# Designing a minibinder for a MerR mercuric resistance regulator

The target is a bacterial mercuric resistance operon regulatory protein of the MerR family.

Target sequence: MAPLTSARGYSIGALSRATGVKVETIRYYERIGIMPEPGRTAGGNRQYTHEHLKRLSFIRRCRALGFPVAEIRALLSMVDSRDVTCGEVHAIVTHQLAEVRRRLADLARLEADLSAMAAQCAQGDVPACPIIDTLFDDDAPSLPA

Starting binder: DRRKRFDELSWRFFMQADDAADNGRMSRRGKRRFLRYVRTTLRDAGGSDEDIDDVLEAIEAFLA

Predicted starting complex, target first:
């Protein structure tokens, strides 16, 4: 059995599959400079490293958490320079933590509403007003900011 | 500064296109309207024609 792993490098397709990030997205990140350009094989094909994989996974997680691109660049710059200040990271993370907590509260409310509806259906009781009131008892929804 | 504004707008348009590709196809008319809006907005933010064309090329790859 060969002791070598397949971790020498990744094609763009392999990187895409490993991270779940579309090929076009990877190329866009290179274009805007948050992903470094890869090296090339002897045959001229792009060859991404494990560091590219870690960086891409980080960018994907930041995007999922709602960070604006300026904050993603700031975090990546700190990692690249290994000059990470606790205050800067704390401010960025704390701001996004508040946003995540707000989303969790919204999901908890939705879960409670669905549970109440399910309990009424399981009892065979169909009083339209209470179920409708649960779903539509909020103030008129505002347009998203 | 203008470059930061351009980058934030480009990022937001890119996310919109990426989400549209995941959630369903945009109509040809909707795609044309979106791309025109992107071009106008990035030009108003001070983007060069070269930079704007690069962003539009990336977005079009998602909407194809």
């Amino acid at each position: 059995m060969a002791p070598l792993t397949s971790a020498r490098g990744y094609s763009i397709g392999a990187l895409s599959r490993a991270t779940g990030v579309k090929v076009e997205t990877i190329r866009y990140y290179e274009r805007i400079g948050i992903m470094p350009e890869p090296g090339r094989t002897a045959g001229g094909n792009r060859q991404y490293t494990h560091e590219h994989l870690k960086r891409l996974s980080f960018i994907r997680r930041c995007r999922a958490l709602g960070f604006p691109v300026a904050e993603i660049r700031a975090l990546l710059s700190m990692v690249d320079s290994r000059d990470v200040t606790c205050g800067e990271v704390h401010a960025i993370v704390t701001h996004q933590l508040a946003e995540v907590r707000r989303r969790l509260a919204d999901l908890a409310r939705l879960e409670a509403d669905l549970s109440a509806m399910a309990a009424q259906c399981a009892q065979g009781d169909v009083p339209a007003c209470p179920i409708i009131d649960t779903l539509f008892d909020d103030d008129a929804p505002s347009l998203p900011a | 500064d203008r470059r930061k504004r351009f980058d934030e707008l480009s990022w937001r348009f890119f996310m919109q296109a990426d989400d549209a590709a995941d959630n369903g196809r945009m109509s040809r008319r909707g795609k044309r309207r979106f791309l025109r809006y992107v071009r106008t907005t990035l030009r108003d933010a001070g983007g060069s024609d070269e930079d704007i064309d690069d962003v539009l090329e990336a977005i079009e790859a998602f909407l194809a």

Every structure and outcome here is a model's prediction, and none is a measurement.

## Trp14 and Ser22

What happens with tryptophan in place of Phe14 and serine in place of Asp22, both in the binder's first helix?

Prediction: The pair is predicted to impair binding. One replacement enlarges a ring and the other removes a charge, but neither design docks reliably, so contacts cannot explain the result. The starting binder remains the baseline.

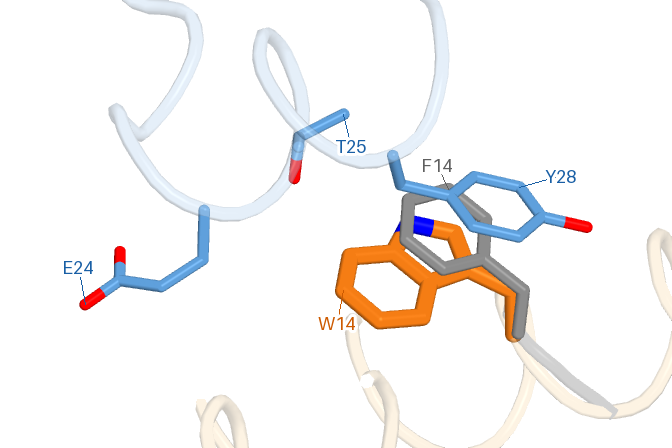
Trp14 with target Glu24, Thr25 and Tyr28, the old binder overlaid; close-ups show old side chains gray, new ones orange and target residues blue. In every panel, a dashed line is a polar contact in that particular model; the description keeps to bonds found in a majority of the models.

## Pro11 and Asp15

How does the first helix take proline in place of Trp11 and aspartate in place of Met15?

Prediction: This candidate is predicted to bind worse and is dropped. Its placement is also uncertain, though proline may disrupt the helix, and both replacements give up hydrophobic surface.

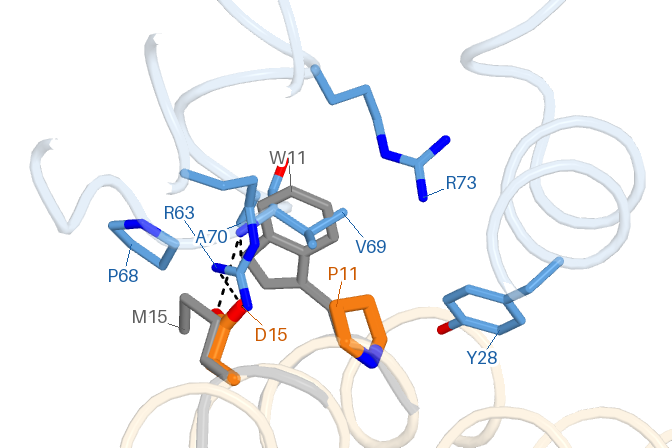
Pro11 and Asp15 with target Tyr28, Arg63 and Val69, the old binder overlaid.

## Asp14, Glu18 and Glu22

What about aspartate in place of Phe14, with glutamate in place of both Asp18 and Asp22?

Prediction: The combination is computed to be unfavorable. The first helix trades a ring for negative charge and still finds no dependable position. The baseline stays.

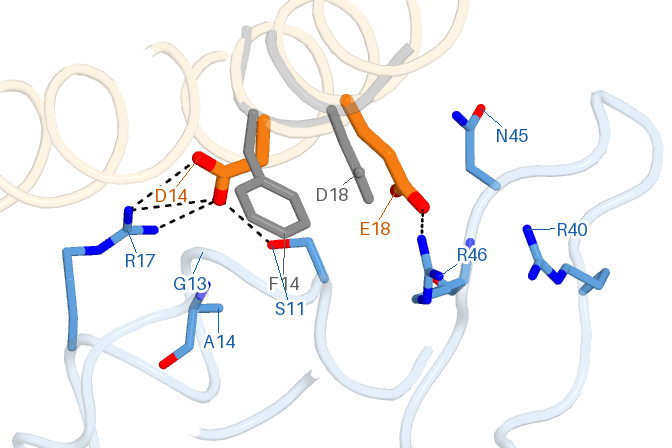
Asp14 and Glu18 with target Arg17, Arg40 and Arg46, the old binder overlaid.

## Ile10, Tyr15 and His62

What follows from isoleucine in place of Ser10, tyrosine in place of Met15 and, in the binder's third helix, histidine in place of Phe62?

Prediction: These replacements are predicted to be damaging and are discarded. Docking remains unresolved, leaving the cause unclear.

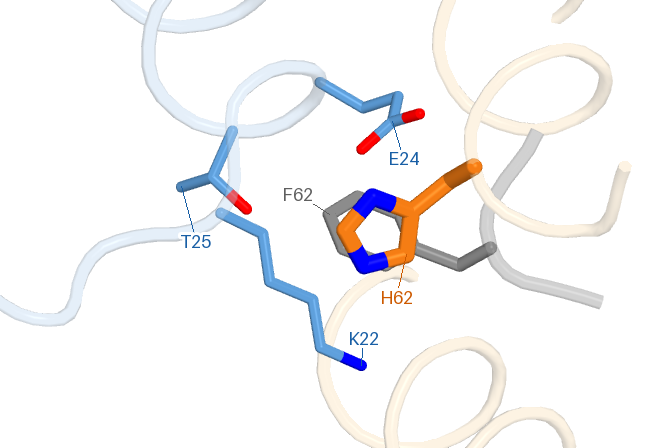
His62 with target Lys22, Glu24 and Thr25.

## Asp57 and Phe58

How does the third helix fare with aspartate in place of Glu57 and phenylalanine in place of Ala58?

Prediction: The pair is predicted to improve binding and enters the baseline. A defined interface appears, with Phe58 against target Arg27, Tyr28 and Arg31, while Asp57 makes no lasting contact. An aromatic ring plausibly suits the tyrosine and the long arginine side chains, although neither replacement is tested alone.

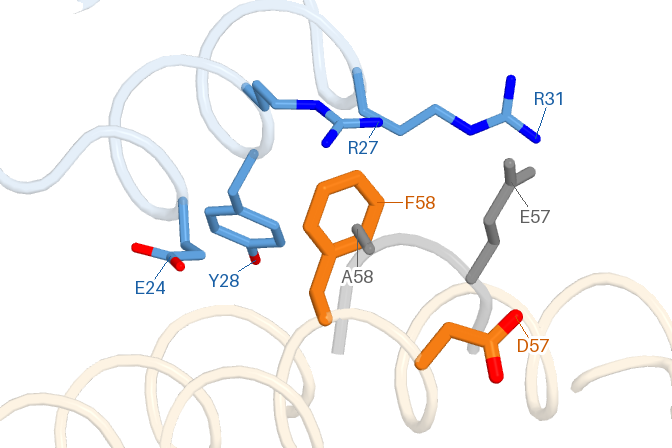
Asp57 and Phe58 with target Arg27, Tyr28 and Arg31.

## Glu7

What does glutamate in place of Asp7 do in the first helix?

Prediction: It is predicted to be advantageous, and Glu7 is kept. Both residues only graze target Val69 and Arg73, so contacts do not explain the gain. Glutamate's greater preference for helices may contribute.

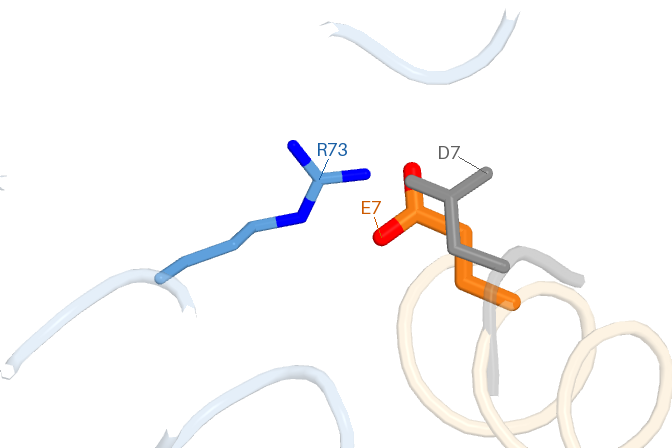
Glu7 with target Arg73.

## Tyr21, Ser22 and Tyr62

What if the binder has tyrosine in place of Ala21, serine in place of Asp22 and tyrosine in place of Phe62?

Prediction: This candidate is predicted to bind far worse, and the baseline holds. Binder Ala21 skims target Lys22, Asp22 forms a salt bridge with that lysine, and Phe62 rests on it and on target Glu24 and Thr25. After replacement, docking becomes unreliable. Added bulk or the lost charge could be responsible.

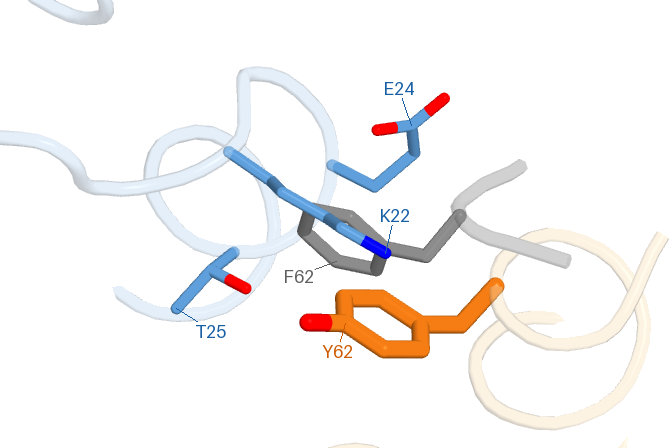
Tyr62 with target Lys22, Glu24 and Thr25.

## Val7, Tyr14 and His62

What comes of valine in place of Glu7, tyrosine in place of Phe14 and histidine in place of Phe62?

Prediction: Together they are computed to be strongly unfavorable and are not kept. In the baseline, Phe14 lies on target Thr25 and Tyr28, Phe62 meets Thr25 too, and Glu7 is peripheral. The candidate has no trustworthy placement, and the loss cannot be assigned to one replacement.

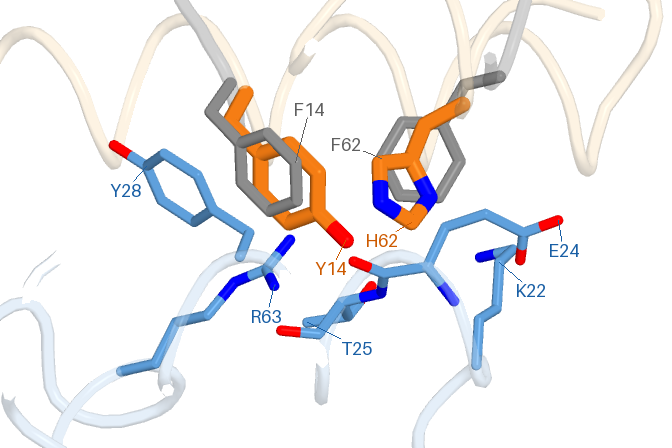
Tyr14 and His62 with target Lys22, Thr25 and Tyr28, overlaid on the baseline complex.

## Asp8 and Asn10

How does the first helix respond to aspartate in place of Glu8 and asparagine in place of Ser10?

Prediction: The pair is predicted to impair binding and is set aside. Glu8 sits against target Pro68 and hydrogen-bonds to the backbone of target Val69, whereas the shorter Asp8 only brushes them. Asn10 gains packing and a hydrogen bond with target Tyr28, which Ser10 hardly reaches. The loss at position 8 may outweigh that gain: a new hydrogen bond need not make a better design.

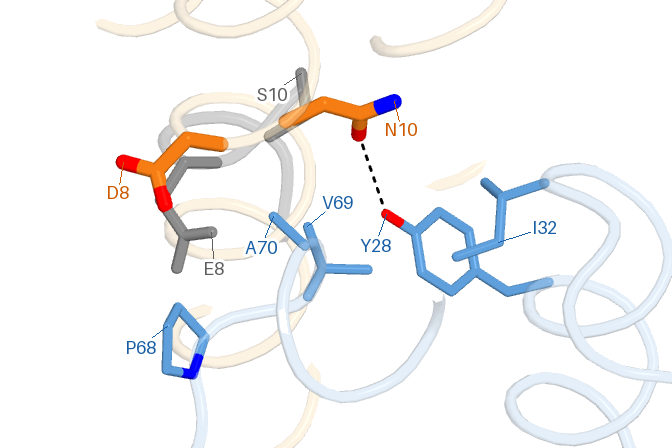
Asp8 and Asn10 with target Tyr28, Pro68 and Val69.

## Arg10 and Arg15

What about arginine in place of both Ser10 and Met15?

Prediction: This is predicted to be severely damaging, so the baseline is unchanged. Binder Met15 leans on target Arg63, and Ser10 lightly touches target Tyr28. With the arginines, the model cannot place the binder securely. Repulsion between Arg15 and target Arg63 is one possible cause.

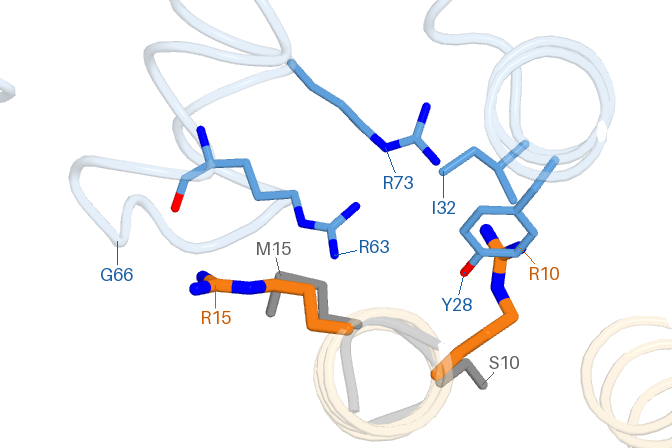
Arg10 and Arg15 with target Tyr28 and Arg63, overlaid on the baseline complex.

## Ser1, Tyr14 and Arg62

What happens with serine in place of Asp1 at the binder's tip, tyrosine in place of Phe14 and arginine in place of Phe62?

Prediction: This candidate is predicted to bind far better and becomes the baseline. Tyr14 keeps the ring's packing on target Thr25 and Tyr28, and adds hydrogen bonds to the Thr25 side chain and the backbone of Glu24 and Thr25. Arg62 touches only target Lys22, giving up the Glu24 and Thr25 contacts of Phe62. Position 1 has no persistent contact either way.

Binder Asp18 and Asp22 lose their salt bridges to target Lys22, and Asp18 its backbone hydrogen bond there. The tyrosine hydroxyl may help compensate, but Tyr14 also appears in the unfavorable candidate with Val7 and His62, so context seems to matter.

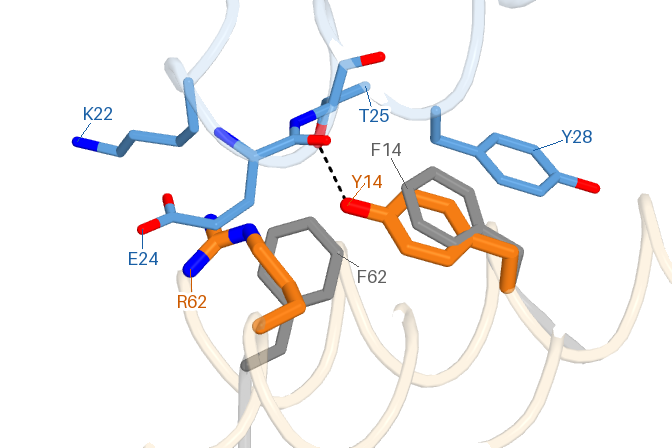
Tyr14 and Arg62 with target Lys22, Glu24, Thr25 and Tyr28.

## Val11

What does valine in place of Trp11 do in the first helix?

Prediction: Valine is predicted to impair binding greatly, and Trp11 stays. The tryptophan nestles among target Tyr29, Ile32, Ile34, Arg63, Val69 and Ile72. Val11 holds no lasting contact, the binder shifts, and its Asp18 stops packing on target Arg63. This mostly hydrophobic pocket appears to need a large side chain.

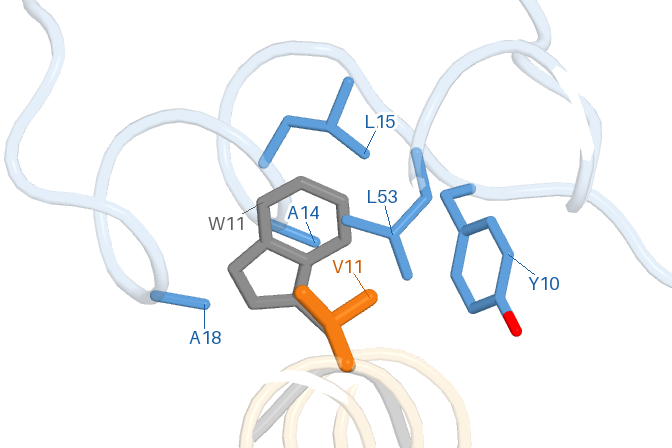
Val11 with target Tyr10, Leu15 and Leu53, the old binder overlaid.

## His14, Glu54 and Trp58

How does the binder fare with histidine in place of Tyr14, glutamate in place of Asp54 and tryptophan in place of Phe58?

Prediction: The set is computed to be highly unfavorable and is dropped. His14 still lies on target Thr25 and Tyr28 but lacks the tyrosine's hydrogen bonds. In the third helix, Glu54 preserves packing and a salt bridge with target Arg31, and Trp58 keeps the Phe58 contacts while adding target Glu24. The missing hydrogen bonds are the clearest suspect, though not isolated.

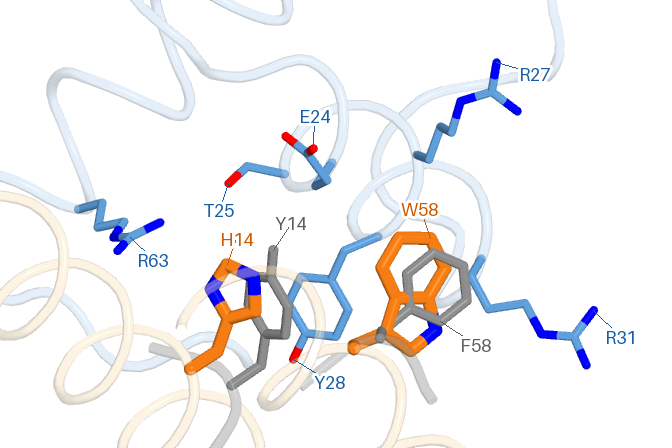
His14 and Trp58 with target Glu24, Thr25, Tyr28 and Arg31.

## Tyr15 and Ile62

What follows from tyrosine in place of Met15 and isoleucine in place of Arg62?

Prediction: The candidate is predicted to bind much worse, and the baseline stands. Met15 and Arg62 rest on target Arg63 and Lys22, respectively. Without them, docking is uncertain. A ring or a branched side chain may fit less readily than these flexible ones.

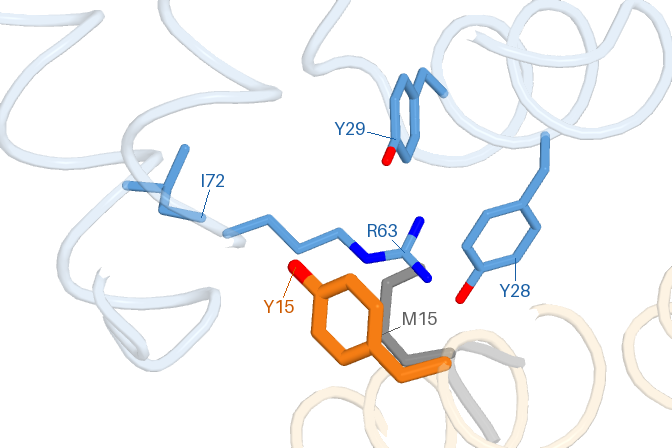
Tyr15 with target Tyr29, Arg63 and Ile72, overlaid on the baseline complex.

## Phe62

What happens with phenylalanine in place of Arg62, restoring the original residue?

Prediction: The reversal is predicted to be very damaging, so Arg62 remains. Phe62 again reaches target Glu24 and Thr25 as well as Lys22. Binder Asp18 and Asp22 regain salt bridges to target Lys22, and Glu7 forms one with target Arg73. However, Asp18 loses its hydrogen bond to target Thr25, and Asp19 its salt bridge to target Arg63.

This single replacement shows that Arg62 matters in the modelled baseline. Its effect may be indirect, steering the first helix's acids toward Thr25 and Arg63.

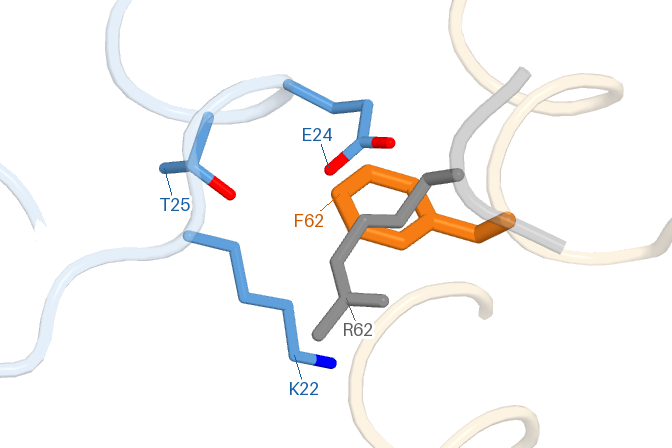
Phe62 with target Lys22, Glu24 and Thr25.

## Leu8, Leu11 and Tyr18

What about leucine in place of both Glu8 and Trp11, with tyrosine in place of Asp18?

Prediction: These are predicted to impair binding severely and are not kept. Leu8 cannot offer the side-chain hydrogen bonding of Glu8 near target Val69, Leu11 is smaller than the pocket's tryptophan, and Tyr18 lacks the charge that pairs with target Arg63. Any of these could explain why reliable docking disappears.

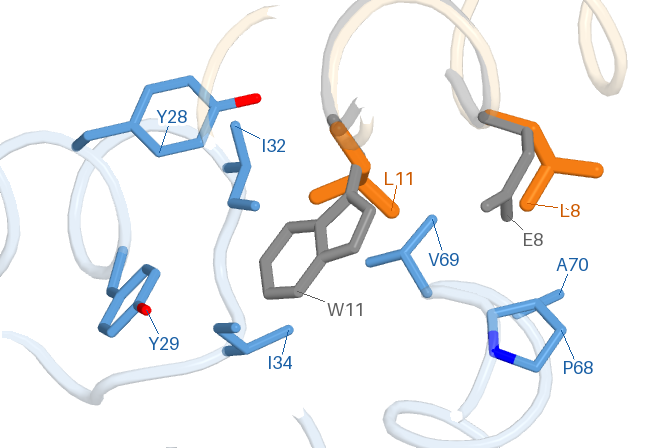
Leu8 and Leu11 with target Tyr29, Ile32, Pro68 and Val69, overlaid on the baseline complex.

## What this target wants from a binder

The best design carries Ser1, Glu7, Tyr14, Asp57, Phe58 and Arg62. It has a confidently modelled interface and is predicted to bind far better than the starting binder.

Final binder: SRRKRFEELSWRFYMQADDAADNGRMSRRGKRRFLRYVRTTLRDAGGSDEDIDDVLDFIEARLA

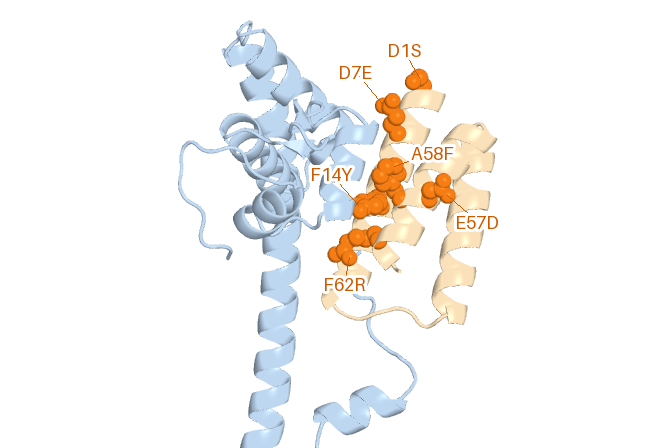
The final complex, with the target pale blue, the binder pale orange and side chains that differ from the start as orange spheres.

On the binder's first helix, the predictions favor a large aromatic, Trp11, in the target's hydrophobic pocket, and Tyr14 to combine packing with hydrogen bonds at target Glu24 and Thr25. Around these, they favor Glu8 reaching the target's Val69 backbone, with flexible Met15 and acidic Asp18 and Asp19 at target Arg63.

On the third helix, they favor aromatic Phe58 against target Arg27, Tyr28 and Arg31, an acid at 54 paired with Arg31, and arginine at 62 beside target Lys22.

The clearest things to avoid, each tested alone, are valine at 11 and phenylalanine at 62 in the final design. Shortening Glu8, replacing Met15 and putting histidine at 14 are also disfavored, though only in combinations. Extra contacts alone do not ensure better predicted binding.